User: A phenylalanine sits among small and branched hydrophobic side chains on the helices of our target, an ABATE domain-containing protein from Actinomycetes. How does a nanobody meet that surface?

Target: MDDGAAMPAAARLIRDFVNTVEPQIDHETLTSADHLRDWFVERQLMPAGTQLGPADLDLAVTVREGLRAVLLGHAG

Starting nanobody: QVQLVESGGGLVRTGGSLRLSCAASGSISRIFIAKWYRQAPGLQREWIATILLGGLKFYASSVEGRFTGSRENEETVYLYLNNLEPEDTAVYYCEVTDLDSDDTYWGQGTQVTVSS

Advisor: All structures and effects here come from computer predictions, not measurements. Numbering runs sequentially along each chain, without an antibody scheme.

That phenylalanine is the target's Phe17, and the binder's CDR2 rests against it. CDR1 and framework residues meet the target's loop around Leu45, while CDR3 reaches the helix beginning near Ala9.

User: What does Asp102Gly do to the starting design?

Advisor: Binder Asp102, in CDR3, lies against target Pro8 and Ala9 and hydrogen-bonds to the backbone of Ala9 and Ala10. Predicted binding is reduced, and no reliable pose emerges. Glycine probably loses an anchor to the exposed backbone at the helix's start.

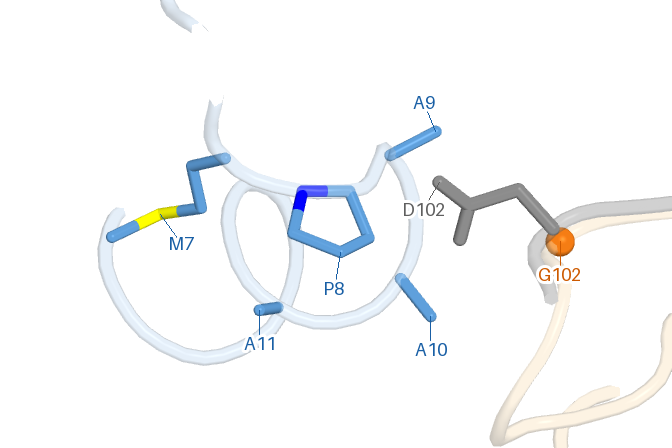
Asp102Gly near target Pro8, Ala9 and Ala10, with the old side chain gray, the new orange and the target blue. These views use one predicted model apiece and draw its polar contacts as dashes; the text goes by what most predictions agree on, which may be fewer bonds.

User: And Asp102Ser?

Advisor: The same backbone-bonding aspartate is replaced, and predicted binding is essentially unchanged. Serine keeps the bonds to target Ala9 and Ala10, suggesting that hydrogen bonding matters more than charge. The starting design stays.

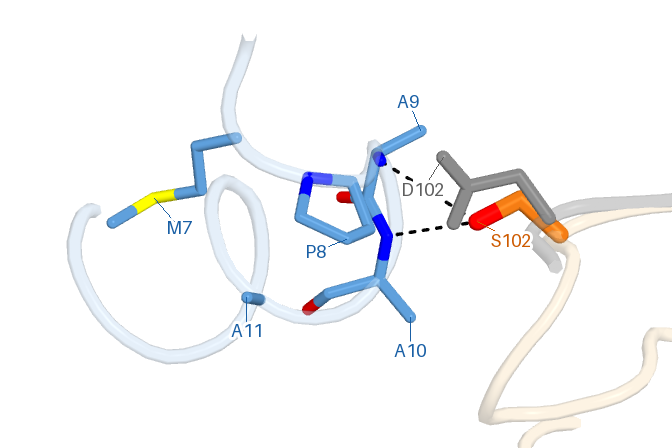
Asp102Ser near target Ala9 and Ala10.

User: What about Phe32Leu?

Advisor: In CDR1, Phe32 covers target Ala10, Leu13 and Ile14. The swap leaves predicted binding about level, so it is not kept. Leucine retains Ala10 and Ile14, while binder Ile33 picks up target Leu13 and binder Leu99 reaches Ala11, perhaps compensating.

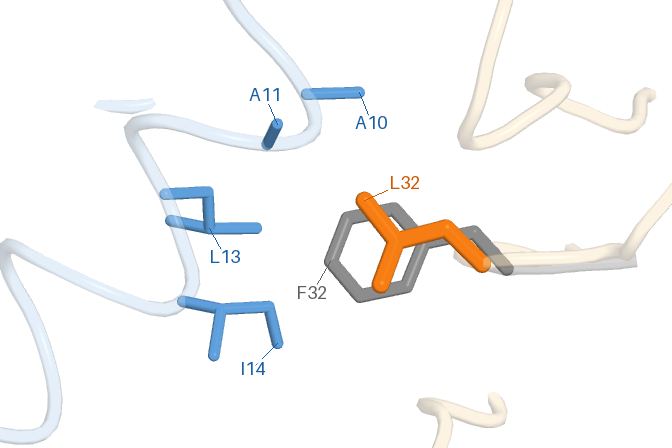
Phe32Leu beside target Ala10, Leu13 and Ile14.

User: How does Leu56Val fare?

Advisor: Leu56, in CDR2, nestles among target Phe17, Phe40, Leu59, Ala60 and Val63. Valine reduces predicted binding and yields no dependable pose. It may be too short to span this hydrophobic patch.

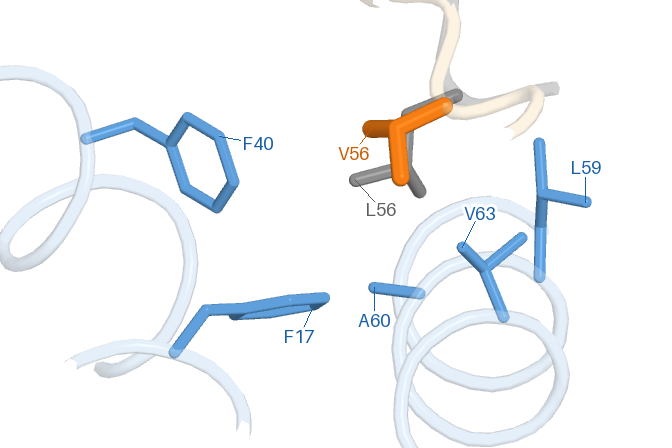
Leu56Val among target Phe17, Phe40 and Val63.

User: What happens with Ile33Val + Thr50Asn + Gly54Arg?

Advisor: Ile33 leans on target Leu45, Thr50 hydrogen-bonds to that leucine's backbone, and Gly54 grazes target Val63. Predicted binding is greatly reduced, with no trustworthy placement. A disturbed loop contact or a charge beside hydrophobic surface could be responsible, but the mutations cannot be separated.

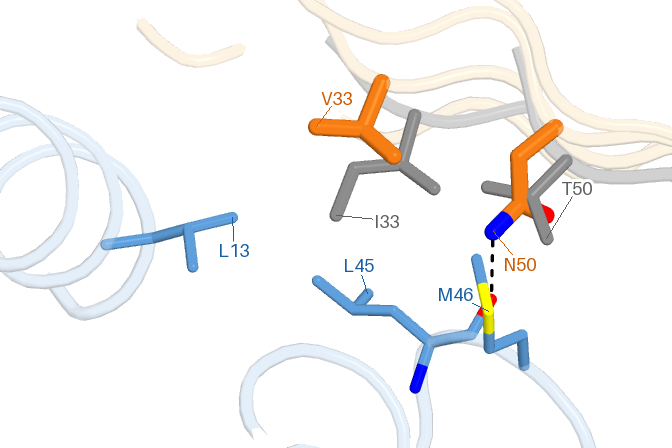
Thr50Asn and Ile33Val near target Leu45 and Met46.

User: And Gly54Met + Gly55Leu + Leu56Asn?

Advisor: Both glycines skim target Val63, Gly55 also brushes Leu59, and Leu56 occupies the patch by Phe17. Predicted binding is roughly unchanged, and the starting design remains. Asn56 keeps only target Ala60 and Val63, and Met54 makes glancing contact, but Leu55 now covers Leu13, Ile14, Phe17 and Leu67. That new packing may offset the loss.

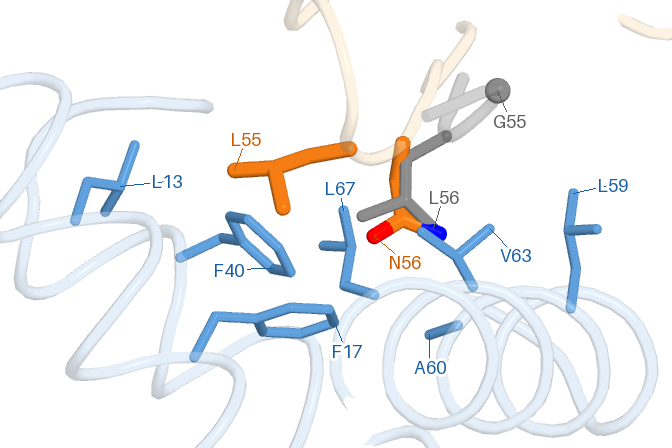
Leu56Asn and Gly55Leu near target Phe17, Val63 and Leu67.

User: What does Gly54Leu do?

Advisor: Gly54 has no side chain and hardly reaches target Val63. Predicted binding is improved, making this the best design so far. Leucine settles against target Ile14, Phe17 and Leu67, likely burying nonpolar surface that glycine leaves open. Binder Leu99 also meets target Ala10.

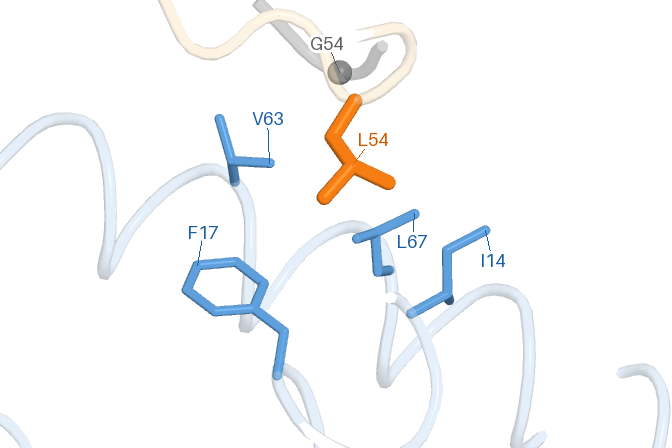
Gly54Leu beside target Ile14, Phe17 and Leu67.

User: From there, what about Leu54Gly + Leu56Ile + Asp102Gly?

Advisor: These replace the new leucine on target Ile14, Phe17 and Leu67, its neighbor on the Phe17 patch, and the aspartate bonded to Ala9. Predicted binding is sharply reduced, and the pose is uncertain. Earlier candidates suggest both glycines are costly; the isoleucine's share is unknown.

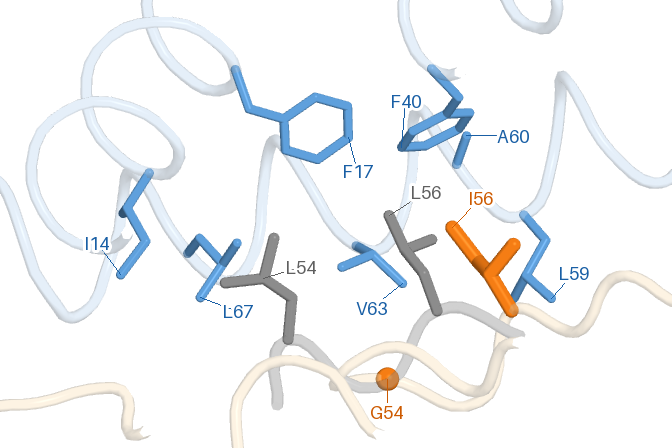
Leu56Ile and Leu54Gly near target Ile14, Phe17 and Val63.

User: How about Leu53Phe?

Advisor: Leu53, in CDR2, has no consistent contact with the target. The mutation improves predicted binding and joins Leu54 in the best design so far. The ring reaches target Leu13, Ile14, Phe17, Val63 and Leu67, plausibly bridging two helices. Its neighbors adjust: binder Leu54 trades Ile14 for Val63, and binder Leu56 leaves Phe40.

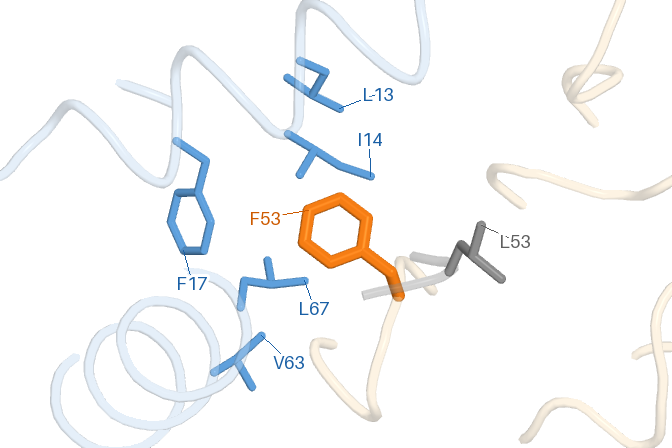
Leu53Phe among target Leu13, Phe17 and Leu67.

User: What follows from Leu52Asp + Phe53Tyr + Leu99Asp?

Advisor: Binder Leu52 rests on target Phe40 and Leu45, Phe53 sits in the groove around Phe17, and Leu99 just brushes Ala10. Predicted binding is much reduced, without a credible pose. All three add polarity near nonpolar surface, where shedding water is probably costly.

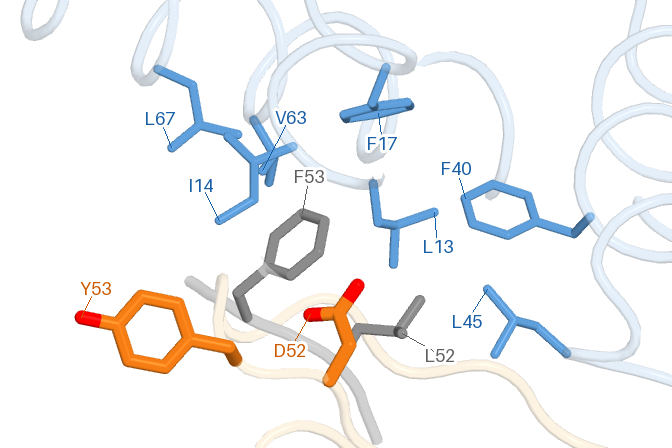
Phe53Tyr and Leu52Asp, overlaid on the earlier design's pose, near target Phe17, Phe40 and Leu45.

User: And Asp103Glu?

Advisor: Asp103, in CDR3, makes no lasting target contact. Predicted binding is practically unchanged, so aspartate stays. Glutamate also finds no partner, as expected for a position outside the interface.

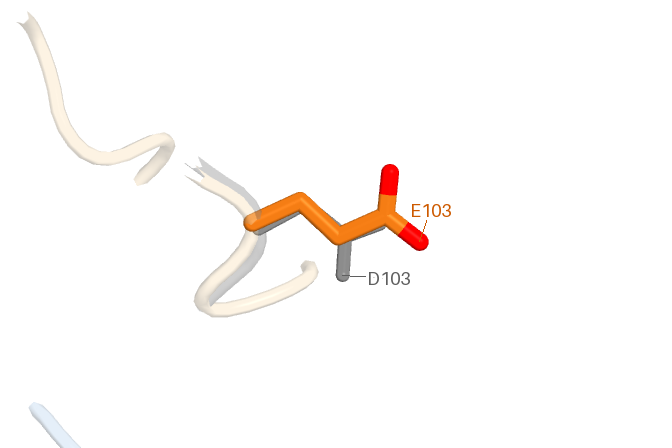
Asp103Glu, with no target residue close enough to be drawn.

User: What about Phe32Met + Lys57Tyr + Phe58Trp?

Advisor: Phe32 now touches target Ala10 and Leu13, and Lys57 grazes Leu59. Phe58 lies among the target's Leu36, Phe40, Met46, Leu52 and Asp56. Together the mutations greatly reduce predicted binding, leaving no reliable pose. Tryptophan might crowd its pocket, but nothing isolates it.

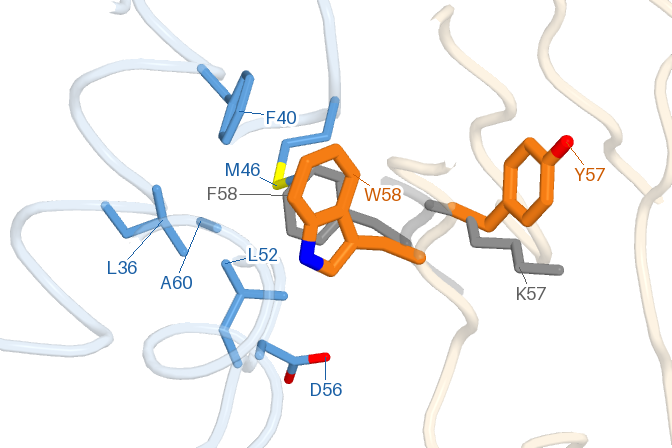
Phe58Trp and Lys57Tyr near target Leu36, Phe40 and Met46.

User: What does Phe32Met do alone?

Advisor: It replaces just the ring on target Ala10 and Leu13. Predicted binding is steeply reduced. Methionine holds no stable contact, and binder Asp102 stops packing against target Ala9. Since leucine is tolerated in the starting design, flexibility may be the problem rather than lost aromaticity. This mutation could explain the previous result by itself.

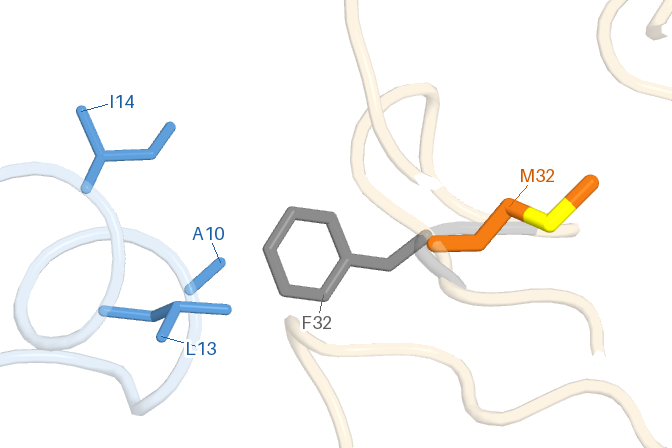
Phe32Met beside target Ala10, Leu13 and Ile14.

User: And Leu56Phe?

Advisor: Leu56 currently contacts target Phe17, Leu59, Ala60 and Val63. With phenylalanine, predicted binding is heavily reduced. The ring touches the same residues, but binder Lys35, Phe53 and Phe58 lose their packing on target Leu45, Val63 and Leu36, respectively. The extra bulk may lever the binder out of position.

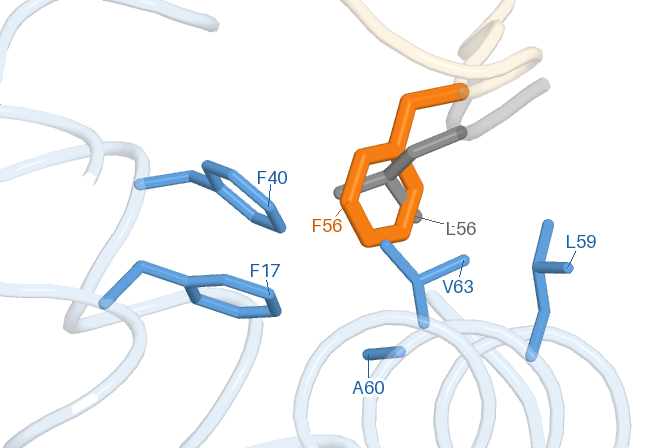
Leu56Phe among target Phe17, Leu59 and Val63.

User: How does Lys35Leu + Asp98Phe + Leu99Tyr fare?

Advisor: Lys35 lies on target Leu45 and hydrogen-bonds to the Gln44 backbone. In CDR3, Asp98 has no regular contact and Leu99 skims target Ala10. Predicted binding is improved, and all three enter the best design so far. Leu35 keeps Leu45 without the hydrogen bond, Tyr99 presses on Ala10, and Phe98 stays clear of the target, while binder Phe53 loses Leu13. Better nonpolar packing may help, though no single mutation can take the credit.

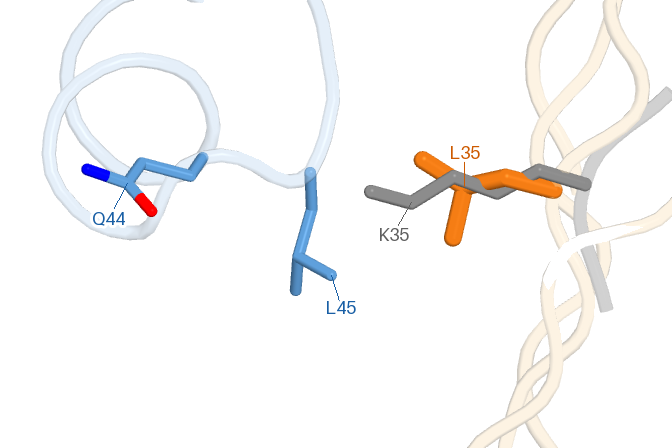
Lys35Leu beside target Gln44 and Leu45.

User: What about Phe32Tyr + Leu35Tyr + Leu52Phe?

Advisor: Phe32 covers target Ala10, Leu13 and Ile14, Leu35 meets Leu45, and binder Leu52 meets Phe40. Predicted binding is markedly reduced. Tyr32 loses Ile14 and Tyr35 only skims Gln44 and Leu45. Although Phe52 gains Leu45, binder Ile33 and Thr50 lose their hold on it, and binder Trp47 leaves Met46. The combined bulk may push the target's loop away.

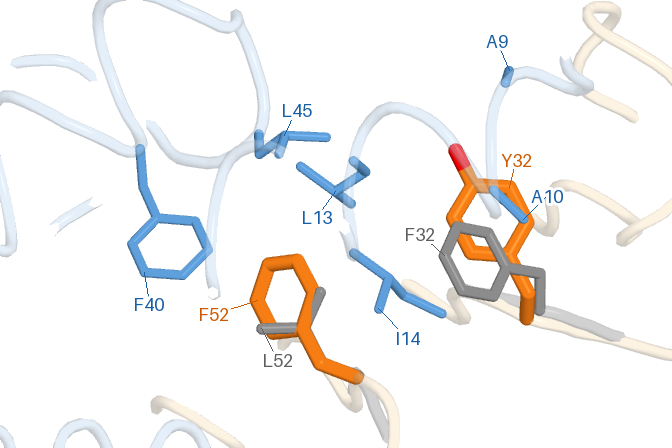
Phe32Tyr and Leu52Phe near target Leu13, Phe40 and Leu45.

User: And Thr50Ile + Tyr59Gln + Asp102Ser?

Advisor: Thr50 and Asp102 bond to the backbone of target Leu45 and Ala9, respectively, while binder Tyr59 has no persistent contact. The combination strongly reduces predicted binding. Ile50 merely packs against Leu45, whose backbone bonds to binder Trp47 instead, and neither Gln59 nor Ser102 holds the target. Losing both original anchors is a plausible cause, even though serine alone is tolerated in the starting design.

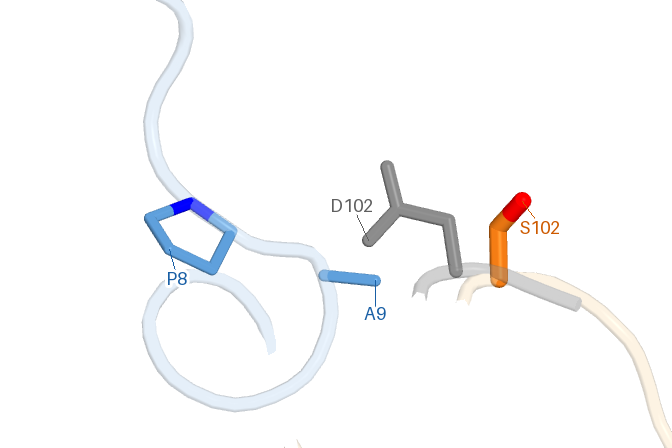
Asp102Ser near target Pro8 and Ala9.

User: What does Leu56Gly do?

Advisor: Here Leu56 touches target Phe17, Leu59 and Ala60. Predicted binding is greatly reduced, with no convincing pose. Removing the side chain probably leaves a gap, with no added neighbor to compensate as Leu55 may for asparagine.

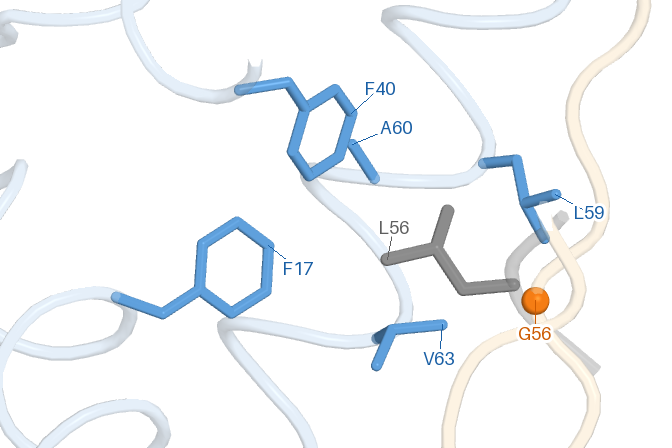
Leu56Gly near target Phe17, Leu59 and Ala60.

User: Which design is best overall, and what does this target want?

Advisor: The best carries Lys35Leu + Leu53Phe + Gly54Leu + Asp98Phe + Leu99Tyr. Its modelled interface is confident, and predicted binding is greatly improved over the start.

Final nanobody: QVQLVESGGGLVRTGGSLRLSCAASGSISRIFIALWYRQAPGLQREWIATILFLGLKFYASSVEGRFTGSRENEETVYLYLNNLEPEDTAVYYCEVTFYDSDDTYWGQGTQVTVSS

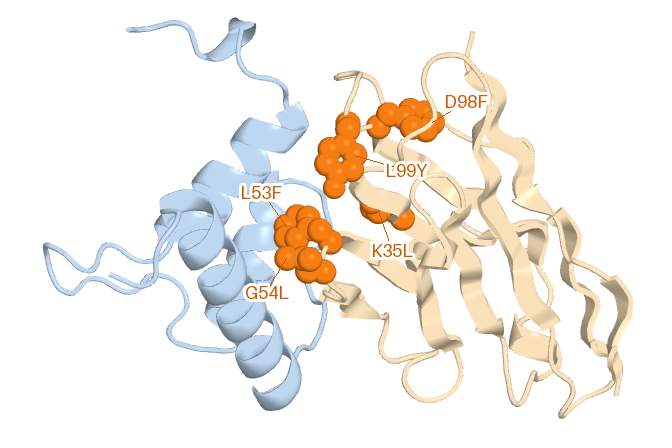
The whole final complex, with the target pale blue, the binder pale orange and side chains that differ from the start as orange spheres.

The predictions favor hydrophobic side chains of the right size. Binder Phe53 and Leu54 cover the groove formed by target Phe17, Val63 and Leu67. Binder position 56 suits leucine, faring worse with glycine, valine or phenylalanine. Position 32 favors phenylalanine against target Ala10, Leu13 and Ile14; leucine is tolerated in the starting design, whereas methionine fares badly in a later one.

Around target Phe40 and the Leu45 loop, the favored design uses nonpolar binder residues Ile33, Leu35, Trp47, Leu52 and Phe58, with Tyr99 over on target Ala10. Binder Thr50 and Asp102 supply hydrogen bonds to the target's backbone, and both appear worth keeping. The predictions argue against glycine at binder position 102 and, less certainly because those mutations come in groups, against charges on the hydrophobic face or extra bulk beside the loop.